# Minibinder variants against 4a-hydroxytetrahydrobiopterin dehydratase

The target is a 4a-hydroxytetrahydrobiopterin dehydratase from Alphaproteobacteria. Its site comprises a helical face of hydrophobic and charged residues, a neighboring strand and the flanking loops.

Target sequence: MEDGWREADGALLKSFRFRDFSEAFGFLARVALHAEKVDHHPEFTSVWNRVDFRLTSHDRGGVTERDHALAAAIDALDQRTSA

Starting 94-residue minibinder: SDSEEEAVAMVDEYSEEDRKLLAKLLKKIVDQVVAQAAERGDPELERFAAELKTAIERLMASYKDLKLFKRMFRELLRAAGKVLAEGELTLNLN

All structures, and the effect of each replacement on binding, are computed rather than measured. Each candidate is made from, and compared with, the incumbent, the best design so far.

## The binder's strand and first two helices

L89F, in the binder's strand, gives a better predicted binder and becomes the incumbent. L89 only grazes target S46, whereas F89 forms a backbone hydrogen bond with it. In the starting design that partner belongs to binder L91, so the aromatic side chain may favor a different alignment of the paired strands.

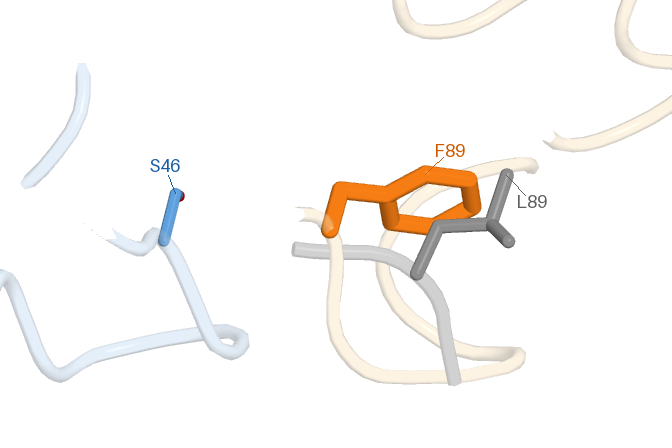
L89F beside target S46, with the old binder overlaid on the new pose, the old side chain gray, the new one orange and the target blue. Here and below, any dashes link polar atoms that lie close in one sampled model; a bond that most other predictions lack is treated as absent in the text.

S3Y, in helix 1, is predicted to weaken binding. S3 hydrogen-bonds to target R19 and D20; tyrosine lies against both but bonds only to R19. A small hydroxyl side chain appears to fit this charged loop better than a bulky ring.

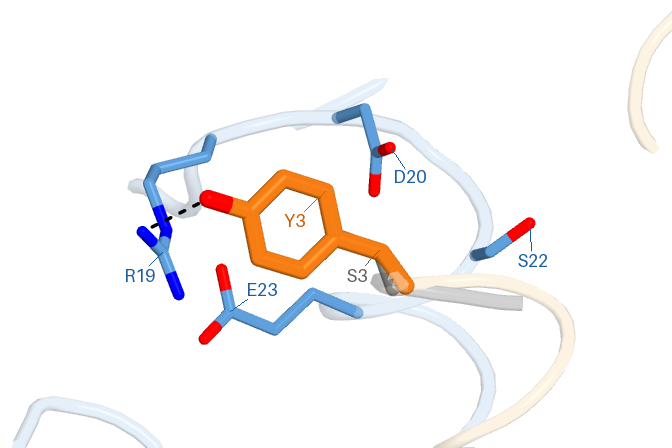
S3Y with target R19, D20, S22 and E23.

L25M, in helix 2, outperforms the incumbent in silico and is carried forward. Methionine keeps leucine's contacts with target A32 and E36 but gives up L33. Binder F73, L77 and A80 gain contacts with target A29, S22 and F25, respectively, while binder L26 leaves F25. The flexible, unbranched chain may let helix 4 settle closer.

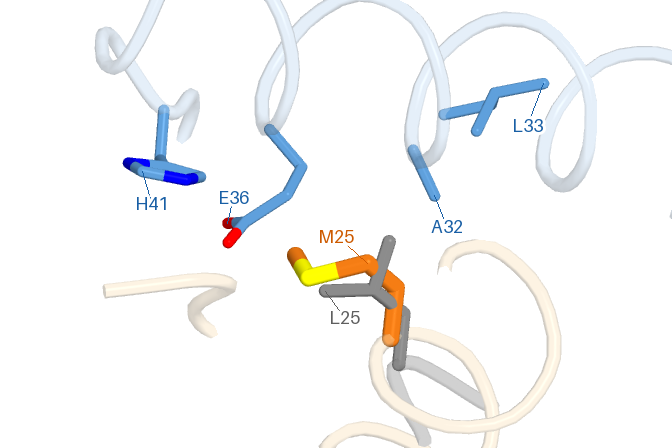
L25M with target A32, L33, E36 and H41.

Predicted affinity is lower with M25L and I29K, both in helix 2. The restored leucine still meets target A32 and E36, but lysine loses isoleucine's hydrophobic contact with target F44. Reversing the favorable methionine and placing a charge near an aromatic ring could both contribute.

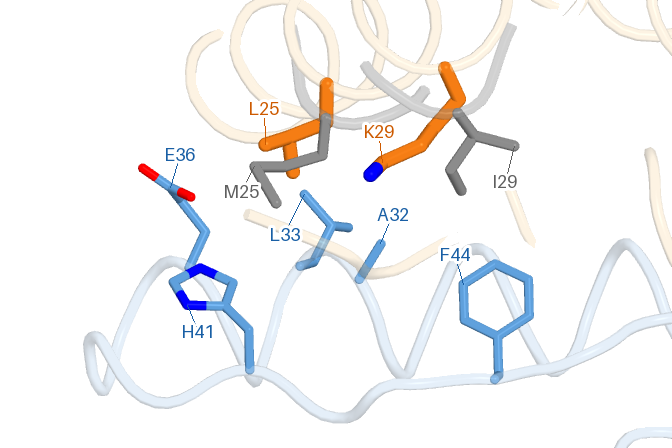
M25L and I29K with target A32, L33, E36, H41 and F44.

S3N yields a poorer predicted binder. Asparagine retains the hydrogen bond to target D20 but not the one to R19. Tyrosine and asparagine thus each lose a different partner, suggesting that serine's value lies in bridging both.

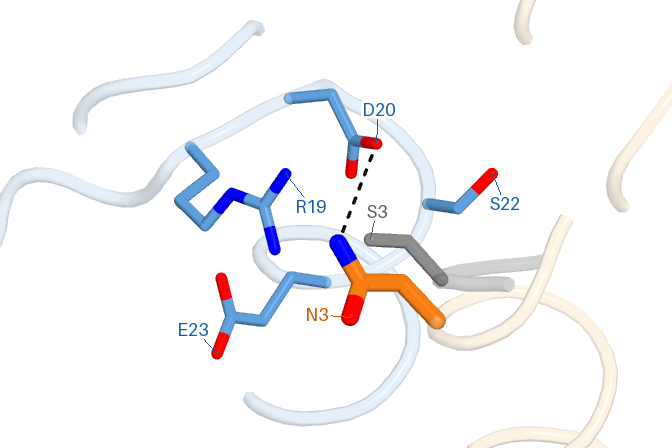
S3N with target R19, D20, S22 and E23.

E4R, in helix 1, leaves predicted affinity about the same and is not retained. Either side chain merely brushes target S22, which probably explains why reversing the charge matters little.

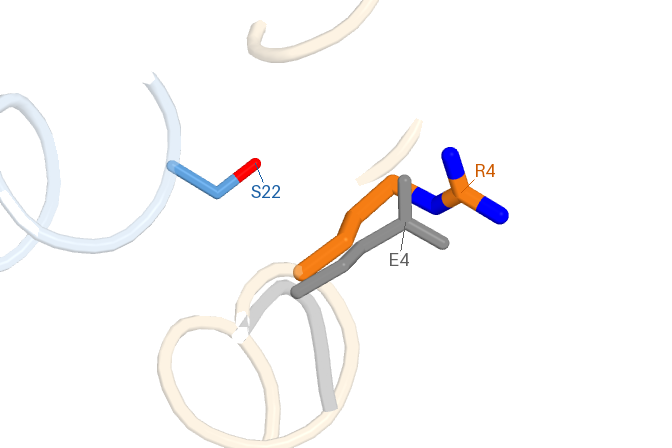
E4R beside target S22.

## The hydrophobic face and its rim

The candidate with M25H and F89Q is a far poorer predicted binder. H25 hydrogen-bonds to target E36 and touches H41 but loses methionine's contact with A32. Q89 lacks the backbone bond to target S46, and the binder adopts a different pose. Both positions become more polar, and their effects cannot be separated.

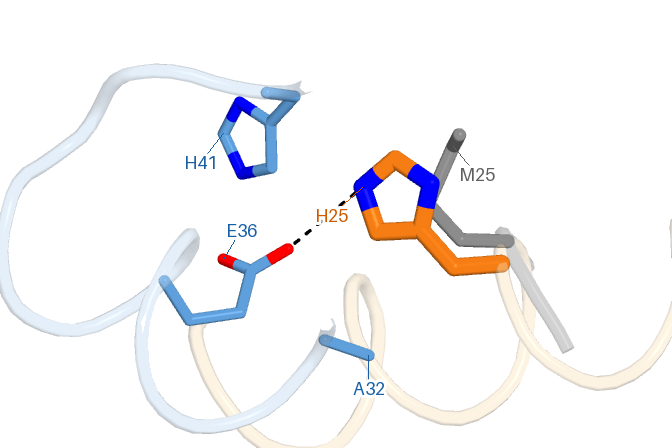
M25H with target A32, E36 and H41, the old binder overlaid on the new pose.

L84F in helix 4 and L91V in the strand are together predicted to strengthen binding, and both enter the incumbent. F84 keeps the contact with target F21 and also reaches S46. V91 preserves leucine's backbone bond and packing with target F44. The larger ring may fill space beside F21, and β-branched valine generally suits strands, but neither replacement is tested alone.

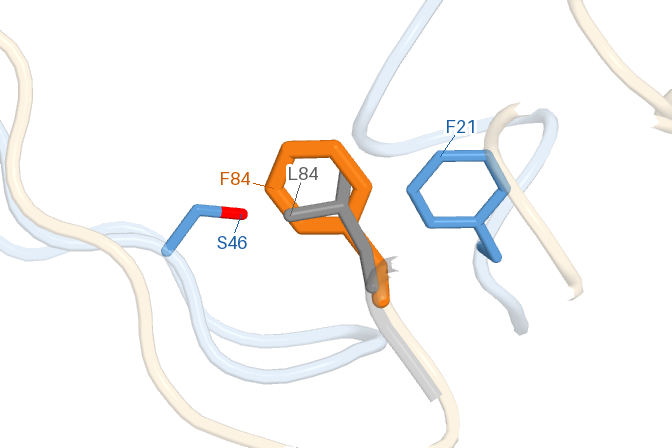
L84F with target F21 and S46.

D2E, in the N-terminal loop, makes no appreciable difference in silico, so the incumbent stands. Aspartate has no stable partner, and the longer glutamate only skims target R19. A salt bridge appears between binder E13 and target R30 without evident benefit.

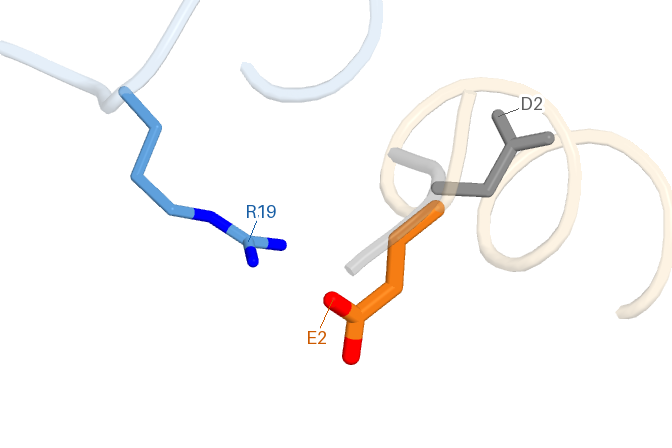
D2E beside target R19.

L22F with K28H, both in helix 2, underperforms in silico. F22 meets the same target residues as leucine, A29 and L33, and position 28 makes no lasting contact before or after. The ring may be too bulky, or histidine may support the helix less well, but the contacts do not settle the cause.

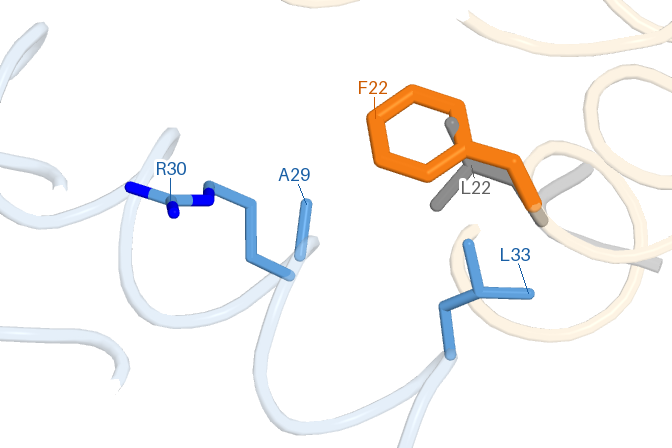
L22F with target A29, R30 and L33.

Predicted affinity is higher with E4S, L21N, A85I and T90N, and this candidate becomes the incumbent. Like their predecessors, S4 brushes target S22, I85 in helix 4 rests against target W48, and N90 in the strand hydrogen-bonds to target T45. N21, in helix 2, largely surrenders leucine's contacts with target L33 and E36. Elsewhere, binder S3, F73 and L77 gain contacts with target E23, F25 and F21, respectively, so the benefit may reflect better overall seating. No single replacement can be credited.

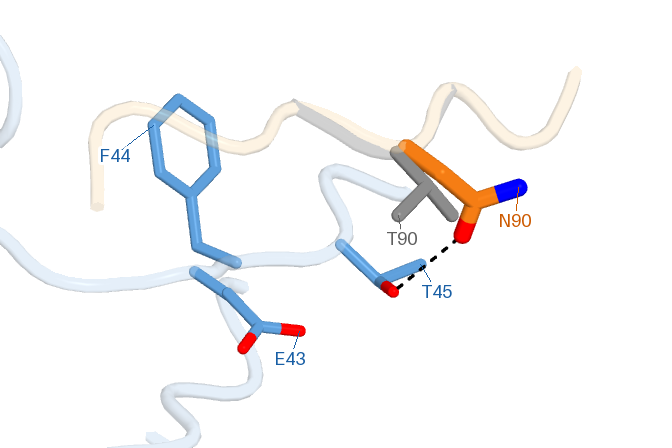
T90N with target E43, F44 and T45.

S4H, L26I, I29L and V91W together are predicted to weaken binding greatly. H4 gains a hydrogen bond to target S22 and L29 stays against target F44, but I26, in helix 2, loses target F25 and A29. W91 abandons the backbone bond to target F44 and lies against F21, F25 and S46. The pose shifts, and binder S3 loses its bonds to target R19 and D20. Tryptophan's bulk may displace the strand, although the other replacements could share responsibility.

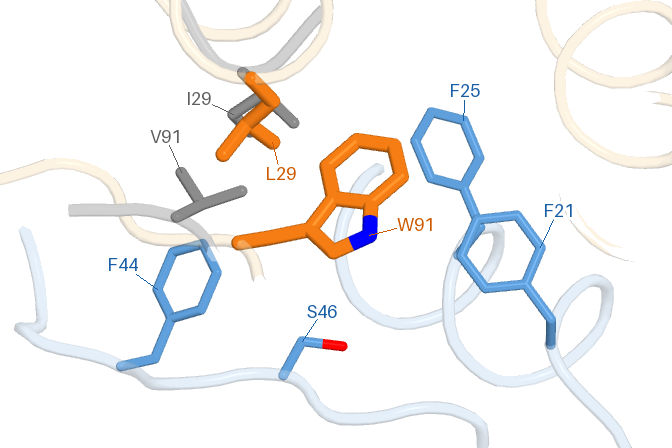
V91W and I29L with target F21, F25, F44 and S46, the old binder overlaid on the new pose.

Y14F with F84K underperforms by a wide margin in silico. F14, in the loop after helix 1, keeps target L33 and adds E36. K84 leaves target F21 and S46 for a salt bridge with D20, and the shifted pose again breaks the hydrogen bonds of binder S3. The new charge pair appears to be a poor substitute for aromatic packing, though its effect is not isolated.

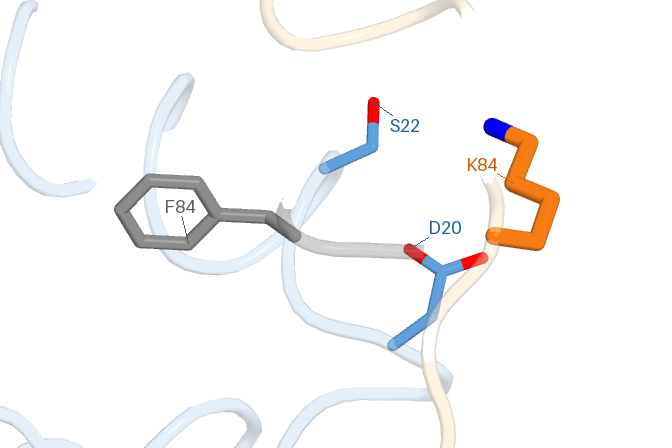
F84K with target D20 and S22, the old binder overlaid on the new pose.

## The loops flanking the binder's strand

E88F and N94S, at opposite ends of the strand, give a much lower predicted affinity. E88 lies against target T45 and V47, while N94 touches target H41 and H58 and hydrogen-bonds to the backbones of P42 and T56. Neither new residue holds a contact, and the pose changes, suggesting that one or both original residues help anchor the strand.

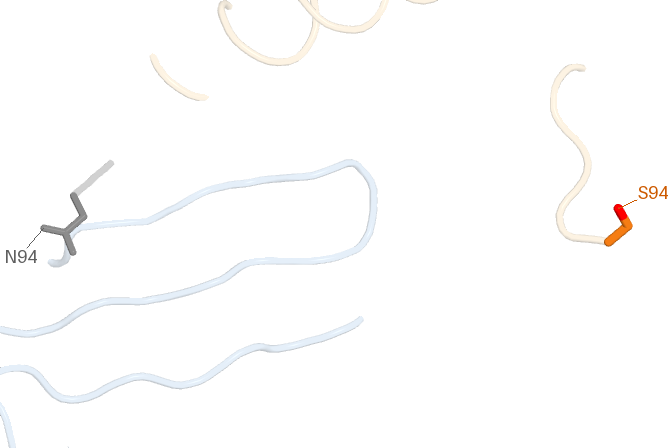
N94S, with the old binder overlaid on the new pose and no target residue drawn.

N92R with N94L makes a far poorer predicted binder. R92, in the strand, adds a salt bridge to the existing contact with target E43. L94, however, loses the bonds to target P42 and T56 and scarcely reaches H41 and H58. Both candidates lacking N94 fare badly, which points to its polar anchoring, though each carries a second replacement.

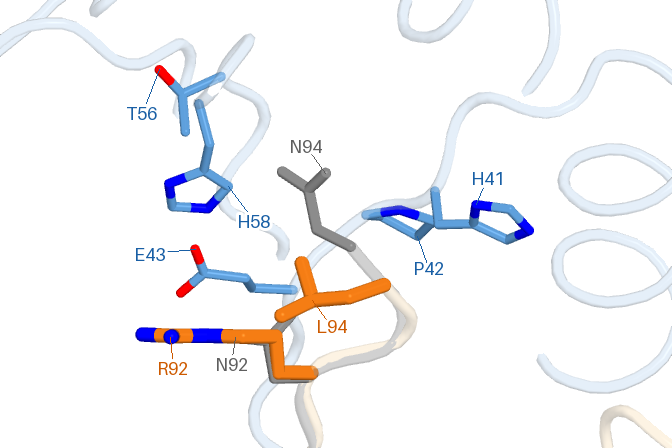
N94L and N92R with target H41, P42, E43, T56 and H58.

L77T in helix 4 and L93I in the tail are predicted to weaken binding sharply. T77 still touches target F21, S22 and F25, but is smaller and more polar. I93 stays against target H41 and F44, yet both it and binder N94 lose their backbone bonds to target P42. Poorer hydrophobic packing, a tail distorted by β-branching, or both may be responsible.

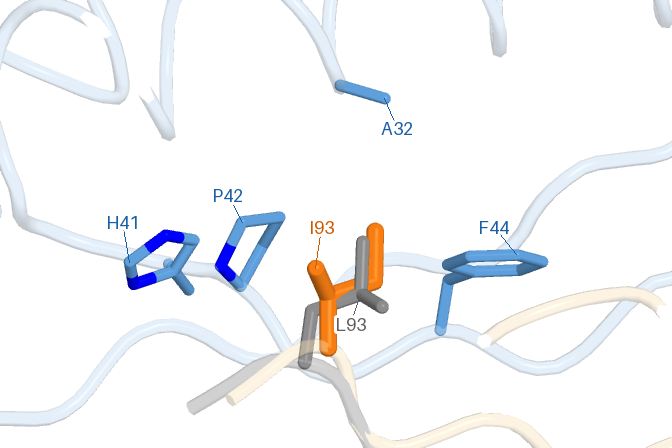
L93I with target A32, H41, P42 and F44.

## The interface as a whole

The best design carries E4S, L21N, L25M, L84F, A85I, L89F, T90N and L91V. It is a far better predicted binder than the start, and its interface is modelled with confidence.

Final sequence: SDSSEEAVAMVDEYSEEDRKNLAKMLKKIVDQVVAQAAERGDPELERFAAELKTAIERLMASYKDLKLFKRMFRELLRAAGKVFIEGEFNVNLN

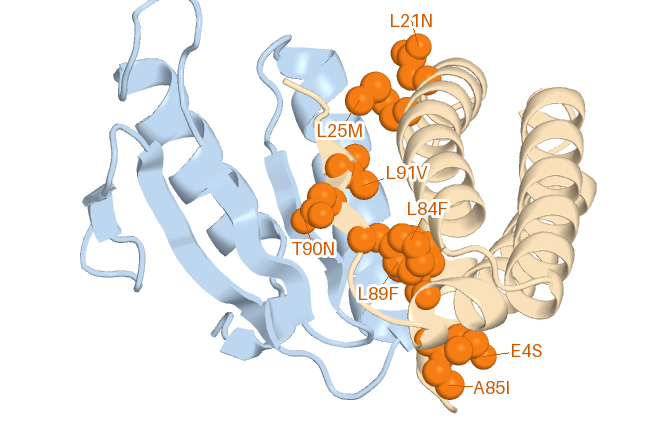
The final complex, with the target pale blue, the binder pale orange and side chains that differ from the start as orange spheres.

The predictions favor a hydrophobic surface over target F21, F25, A29, A32 and L33, supplied by binder L22, M25, L26, F73, L76, L77, A80 and F84. Binder I29 and I85 extend it to target F44 and W48. They also favor backbone pairing with target S46 and F44 through F89 and a nonpolar residue of modest size at binder position 91. Single replacements support M25 and F89, whereas F84 and V91 are supported only as a pair.

At the edges, the models prefer serine at binder position 3, bridging target R19 and D20, and retention of binder E88, L93 and N94 around the strand. Positions 2 and 4 appear more tolerant. Changes to avoid, judging mostly from combined replacements, are polar or charged side chains at binder positions 25, 29, 77, 84 and 89, large rings at 22 and 91, and β-branching at 26 and 93. A new salt bridge or hydrogen bond is not expected to compensate for losing the hydrophobic packing or backbone pairing.